# Mutating a nanobody against an archaeal adenosylmethionine decarboxylase

The target was adenosylmethionine decarboxylase from a Nanoarchaeota archaeon.

Target sequence: MKVSKIDGQGNHLLLECYDGNFDSLNDENLIKNFLEILPSKLKLNKISEAQVVGYNKEELESGISGMIMMAESHISIHTYPKKNFAVADVFSCKEFNVEECLRILKNRFGFKKINKKLIVREYERD

Starting nanobody, numbered sequentially like the target: QVQLQESGGGLVQSGGSLRLSCAASRNILFLDAIGWYRQAPGNQRELVASIIPNGSKKYVDSVKGRFTISRDIAENTVYLQMNSLNPEDTAVYYCKGIDIDLRKTFDYWGKGTQVTVSS

Folding the sequences together gives this model.
Amino acid sequence: MKVSKIDGQGNHLLLECYDGNFDSLNDENLIKNFLEILPSKLKLNKISEAQVVGYNKEELESGISGMIMMAESHISIHTYPKKNFAVADVFSCKEFNVEECLRILKNRFGFKKINKKLIVREYERD
Amino acid sequence: QVQLQESGGGLVQSGGSLRLSCAASRNILFLDAIGWYRQAPGNQRELVASIIPNGSKKYVDSVKGRFTISRDIAENTVYLQMNSLNPEDTAVYYCKGIDIDLRKTFDYWGKGTQVTVSS
């Protein structure tokens, strides 16, 4: 008996975000709000509340990490406020507008430069 | 849908101060921008001051140094502190929120509050 293969594909957007505002990158409430609104702005549906955790090991390495789940999808962000930097991931089984995602990141965090890579993952199909 | 309600307008002598408030019906960080416009009789509405979620602010040149936009995120409220008022500041002041969905812009306006500066 053959087990059915998972059918579908996913888009994984990998982001390196430079020259952002310290205050916004260091603001847990702003980061939580960003994660809560981004799915709807991308026409995606969240299935959880955003989870946001601050950490402080050494001053230059302190930051905030956050994630929100969508059905078989997620958005994550890790900020390094003292470096004016963040990394973010958007993975979704649905298509989403990459340029809108970048606009929202710049609007919320003030990034002046964002490097992006979009990886299309295709599952094996029958 | 966002509802915006202004308050704090009134009559003030030249050189005086007023603080306007704009209460929003939901979290103001949802909006891509929120701020203040004004319209004097016979003129178009002009931007006075705005703030975006990352905290960046803009002011029209004529109010720089005299007006300060600020916000209280917990109370979903945006403020305009107006100092050193002069008769040319007389106008109806409107709160405006902007929600951008791709290339479509959705504007939300308050009903306005009158500011009158006497000589």

All structures and outcomes here were computed, and none was measured in a laboratory.

## 1. L31Y/P53E

When L31Y/P53E was introduced into the starting nanobody, predicted binding declined sharply. L31 in CDR1 had only grazed target R108, while P53 in CDR2 had rested against target N107 and R108. The candidate could not be placed reliably, and neither mutation could be blamed separately.

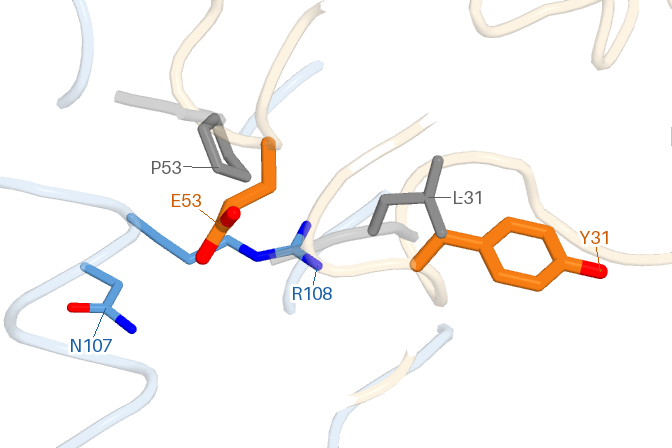
P53E and L31Y near target N107 and R108, with old side chains gray, new ones orange and target residues blue. In every panel, a dashed line is a polar contact in that particular model; the discussion ignores those that don't recur across predictions.

## 2. P53Q

With P53Q alone, the target was expected to find the nanobody a much looser partner. No dependable complex emerged. Proline restricts the backbone, so a flexible glutamine may have lost the loop shape that fitted target N107 and R108.

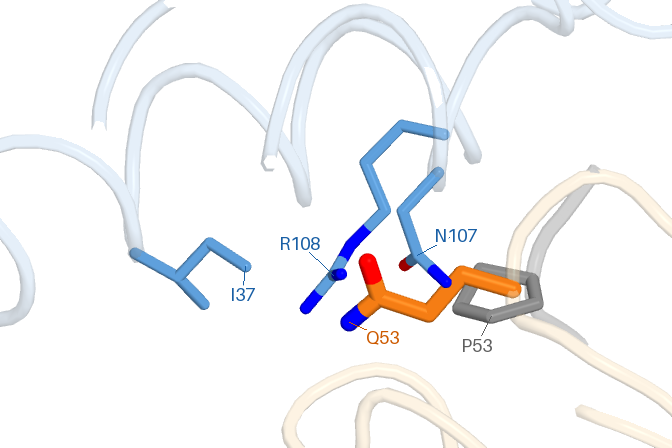
P53Q laid onto the earlier pose, with target I37, N107 and R108.

## 3. L31I/D32Y

Applied to the starting nanobody, L31I/D32Y was predicted to be highly detrimental, and it left the binding mode uncertain. D32 in CDR1 had formed salt bridges with target K41, R103 and R108, plus a backbone hydrogen bond to target N107. Removing its charge seemed likelier to matter than altering the marginal L31, although the two were not separated.

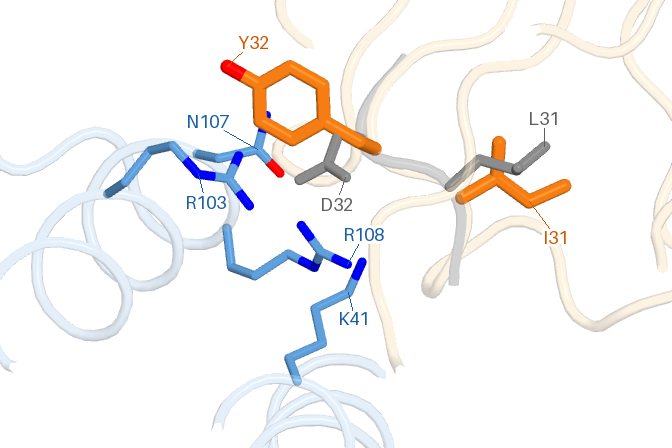
D32Y and L31I laid onto the earlier pose, with target K41, R103, N107 and R108.

## 4. D99N

For the D99N variant, the computed strength of binding shrank, and no trustworthy placement was found. D99 in CDR3 had made a salt bridge with target K41. Asparagine is similar in size but neutral, which suggested that the charge mattered.

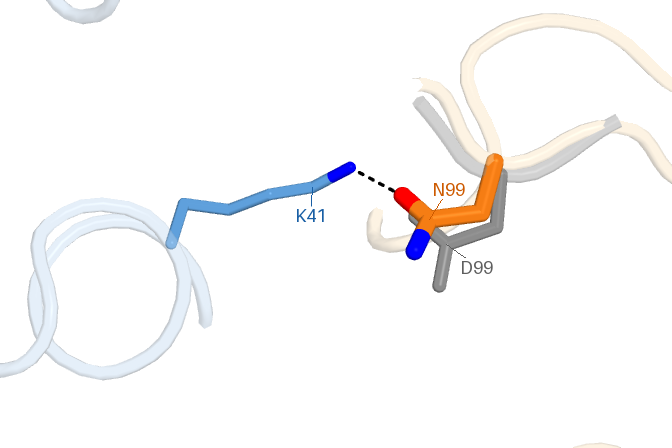
D99N beside target K41.

## 5. P53D

When P53D was introduced, modelled binding fell steeply and the nanobody's position became unclear. An acid might have seemed a good match for target R108, but proline's compact ring apparently suited the surface at target N107 and R108 better.

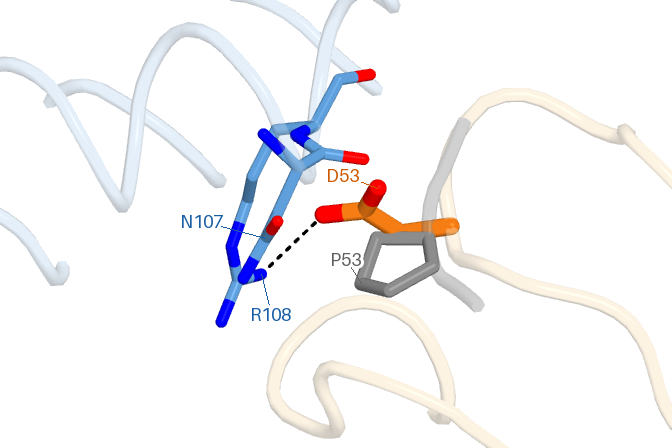
P53D beside target N107 and R108.

## 6. S56Y

With S56Y, the nanobody was predicted to be a looser partner. Neither serine nor tyrosine at this CDR2 position touched the target consistently. Nearby binder N54, however, lost its snug fit and backbone-to-backbone hydrogen bond with target N107, suggesting that the bulky ring disturbed the loop indirectly.

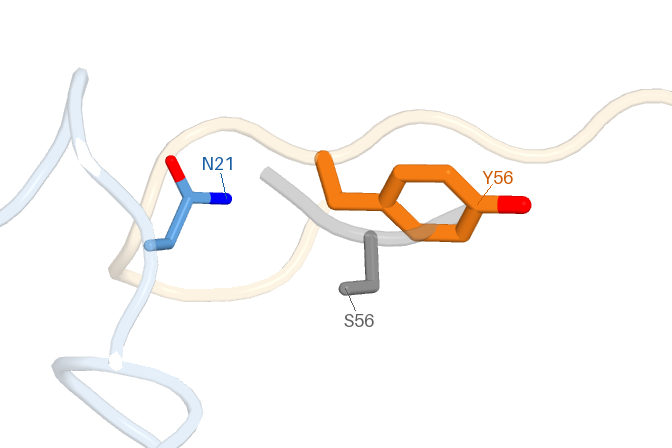
S56Y with target N21.

## 7. D101V

Applied to the starting nanobody, D101V was predicted to be detrimental. D101 in CDR3 had formed a salt bridge with target K43 while lying near the like-charged target E100. Valine could offer neither the attraction nor the repulsion, and in this background the complex became too uncertain to interpret.

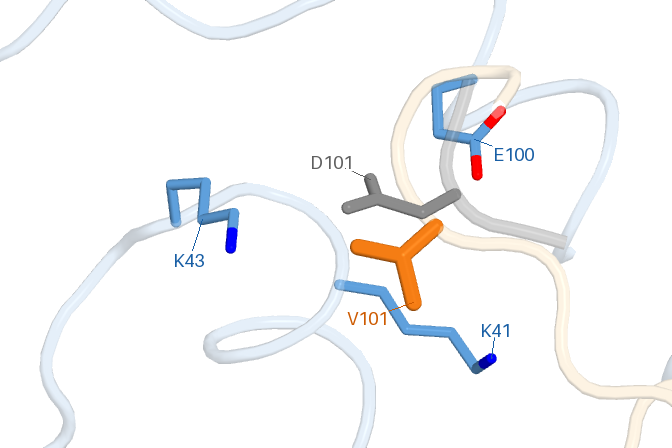
D101V near target K41, K43 and E100.

## 8. S56E/L102N

For the S56E/L102N variant, the predicted strength of binding grew. Binder position 56 still made no consistent contact. In CDR3, L102 had leaned against target N97 and E100, whereas N102 formed a hydrogen bond to the former and a backbone hydrogen bond to the latter.

An amide plausibly suited this polar patch better than leucine, though the gain could not be assigned to either mutation alone. This candidate became the current lead.

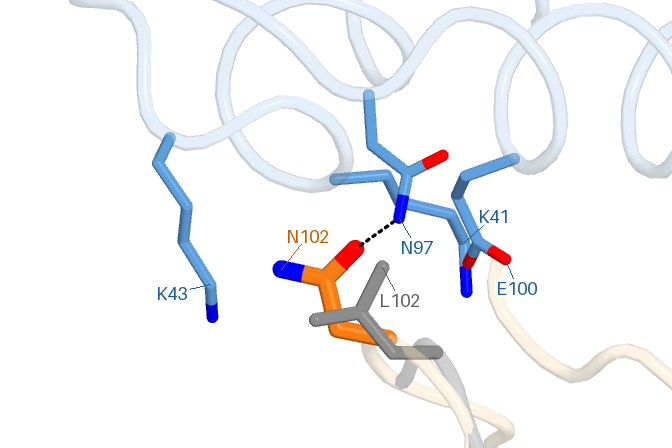
L102N among target K41, K43, N97 and E100.

## 9. L31V/D101Y

When L31V/D101Y was introduced into the current lead, predicted binding declined sharply. The pair altered a faint contact with target R108 and replaced the salt-bridge partner of target K43 with a large ring. With no credible complex to inspect, the cause remained open.

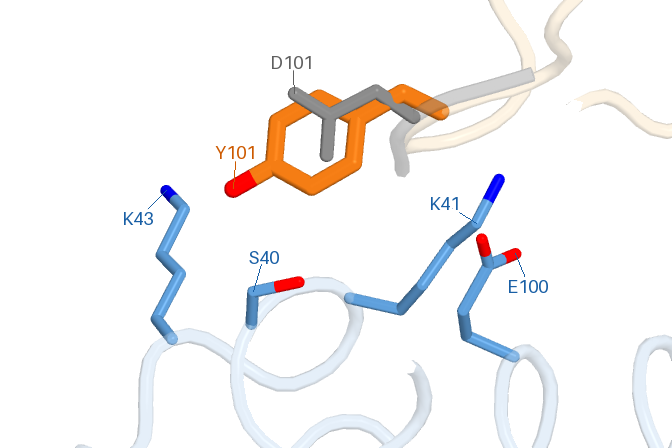
D101Y near target S40, K41, K43 and E100.

## 10. D99T

With D99T, the target was expected to find a looser partner. Threonine only brushed target K41, where aspartate had made a salt bridge. Binder N54 gained contact with target G110 but lost a hydrogen bond to the backbone of target N107. As with asparagine, the missing charge was the likely cost.

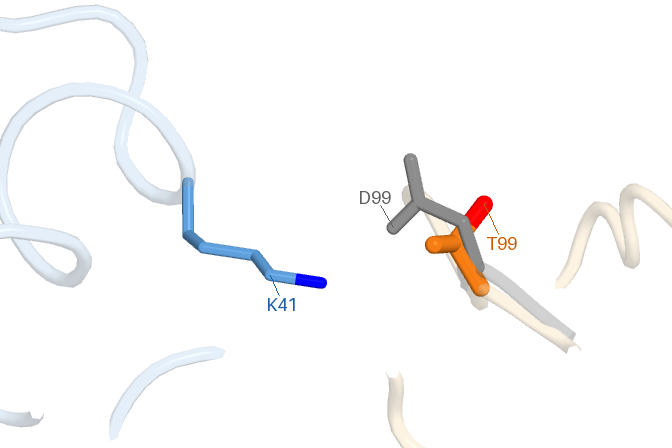
D99T beside target K41.

## 11. F30Y

F30Y was predicted to be roughly neutral for binding. Like phenylalanine, tyrosine at this CDR1 position lay against target I37 and K41 and made backbone hydrogen bonds to target K41 and R108. The added hydroxyl appeared to contribute little, and the current lead kept F30.

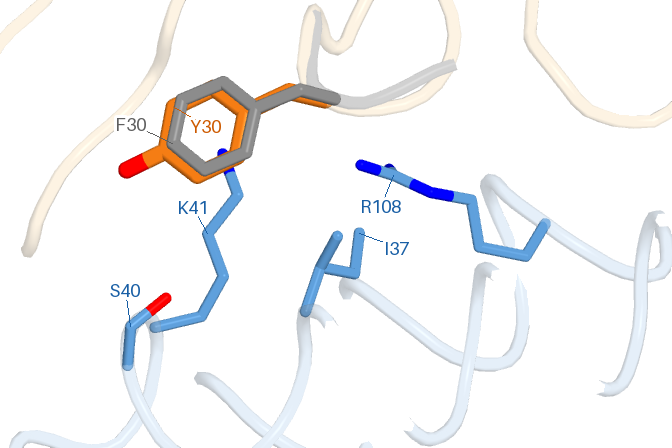
F30Y among target I37, S40, K41 and R108.

## 12. N54E

For the N54E variant, the modelled strength of binding shrank greatly, and the nanobody found no convincing position. N54 in CDR2 had nestled against target N107, R108 and F109, hydrogen bonding to the backbone of N107. Glutamate is longer and its side chain cannot donate a hydrogen bond, so it probably fitted this close-set site poorly.

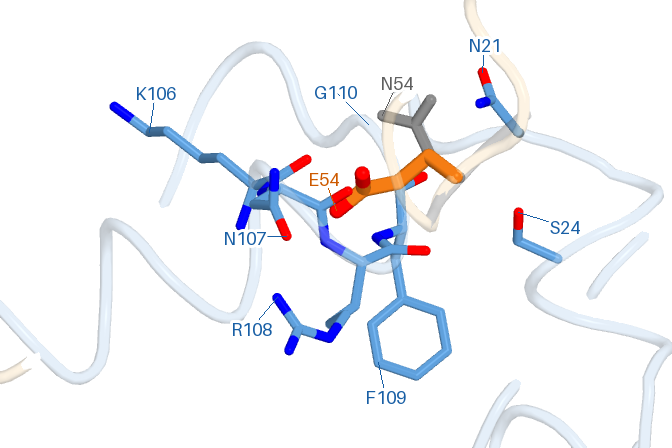
N54E laid onto the earlier pose, with target N21, S24 and K106 through G110.

## 13. D99Q

When D99Q was introduced, predicted binding declined. The salt bridge with target K41 gave way to a glancing contact, and binder N54 again lost a hydrogen bond to the backbone of target N107. Neutral polar replacements of differing lengths had all fallen short, strengthening the case for a negative charge here.

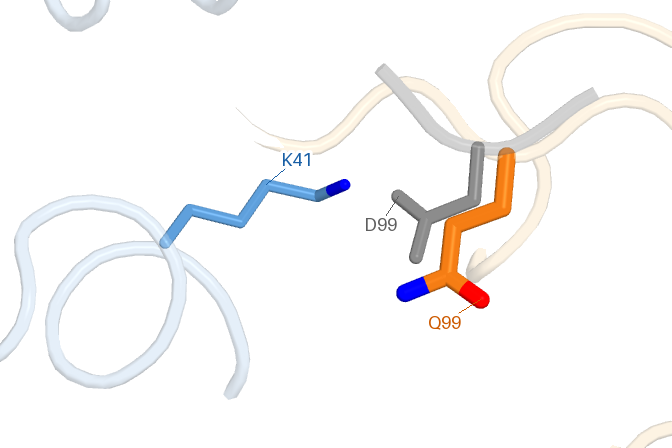
D99Q beside target K41.

## 14. F30D

With F30D, the nanobody was predicted to be a tighter partner. The ring's contacts with target I37 and K41 disappeared, as did the backbone hydrogen bond to K41. Aspartate instead hydrogen bonded to target N33 and kept the backbone bond to target R108. Elsewhere, binder I100 gained a backbone hydrogen bond to target K41, and binder N102 settled against target E100.

A small acid may have suited this lysine- and arginine-rich surface better than either aromatic ring, although it formed no salt bridge. F30D joined S56E/L102N in the current lead.

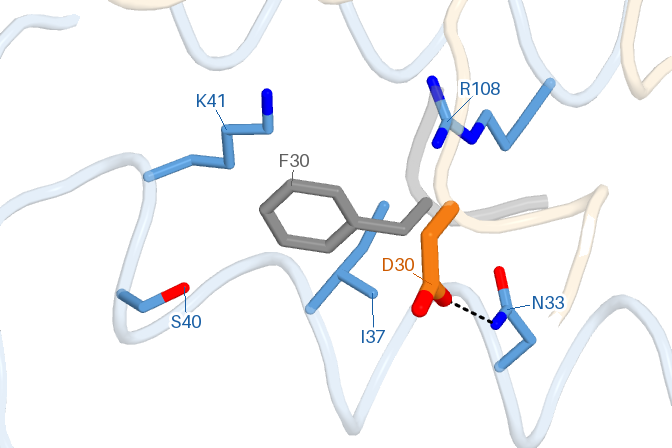
F30D among target N33, I37, S40, K41 and R108.

## 15. P53V/N102S

Applied to the current lead, P53V/N102S was predicted to be highly detrimental. Valine preserved proline's contacts with target N107 and R108. The shorter serine kept the backbone hydrogen bond to target E100 but lost asparagine's close fit against it, along with the hydrogen bonds to target N97 and the backbone of target K41.

CDR1 shifted too. Binder D30 lost its backbone bond to target R108, while binder D32 lost its salt bridge with target K41 and traded its backbone bond to target N107 for another hydrogen bond to that residue. Either mutation could have been responsible.

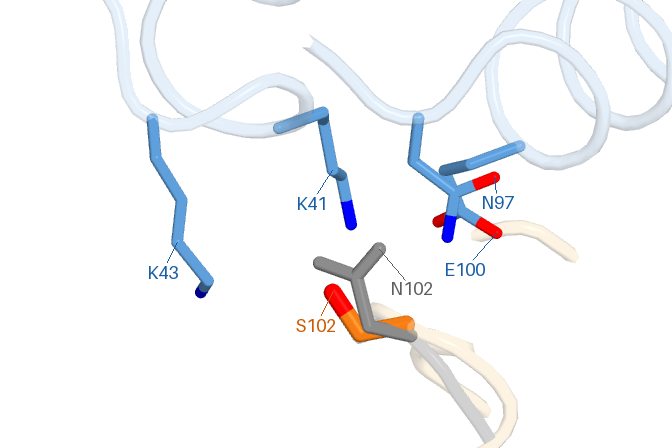
N102S among target K41, K43, N97 and E100.

## 16. D101V

For D101V, now made in the current lead, the predicted strength of binding grew. Valine gave up the salt bridge with target K43, removed the like-charge pairing with target E100 and lay against target K41 and K43, presumably along their hydrocarbon stems.

Binder D30 gained contact with target I37 and a backbone hydrogen bond to target K41. Binder N102 gained a backbone-to-backbone bond with target K41 but lost its hydrogen bonds to target N97 and E100, and binder I100 lost its backbone bond to target R103.

The same mutation had been unfavorable in candidate 7, so the intervening F30D/S56E/L102N changes may have let the loop settle differently. This time it was kept.

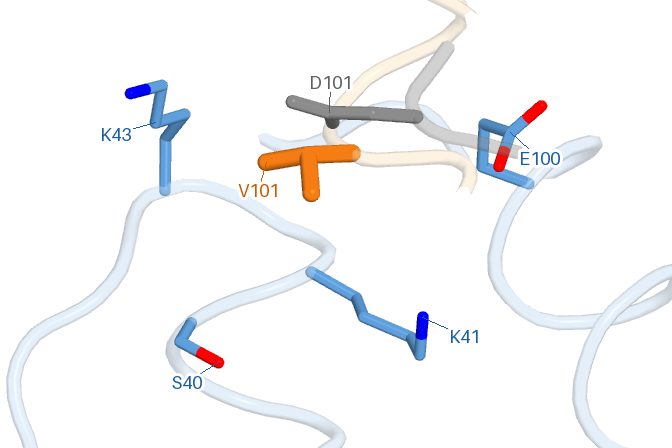
D101V near target S40, K41, K43 and E100.

## The resulting nanobody

The best design carried F30D/S56E/D101V/L102N. It was predicted to bind far better than the starting nanobody, with a confidently modelled interface.

Final sequence: QVQLQESGGGLVQSGGSLRLSCAASRNILDLDAIGWYRQAPGNQRELVASIIPNGEKKYVDSVKGRFTISRDIAENTVYLQMNSLNPEDTAVYYCKGIDIVNRKTFDYWGKGTQVTVSS

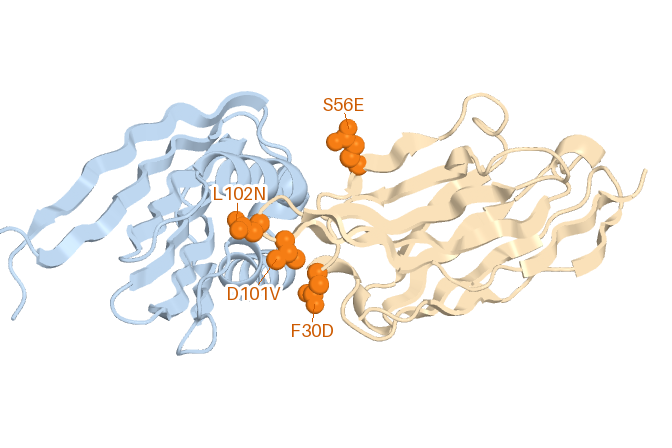
The final complex, with the target pale blue, the binder pale orange and side chains that differ from the start shown as orange spheres.

## What this target wants from a binder

The predictions favored acids facing the target's basic helices: binder D32 against target K41, R103 and R108, and binder D99 against target K41. They also favored binder P53 and N54 beside target N107 and R108, where a rigid ring and a short amide appeared to supply shape and hydrogen bonding.

At binder position 30, aspartate reaching target N33 was preferred to an aromatic ring. Asparagine at binder 102, ultimately beside target K41 and K43, was favored together with E56, though their contributions were never separated. Valine at binder 101 suited those same lysines only once the other mutations were present.

The predictions argued against neutralizing binder D99, replacing P53, putting glutamate at 54 or putting tyrosine at 56. Tyrosine at 32 or 101, serine at 102 and changes to L31 appeared only in unfavorable pairs, so their individual costs remained uncertain.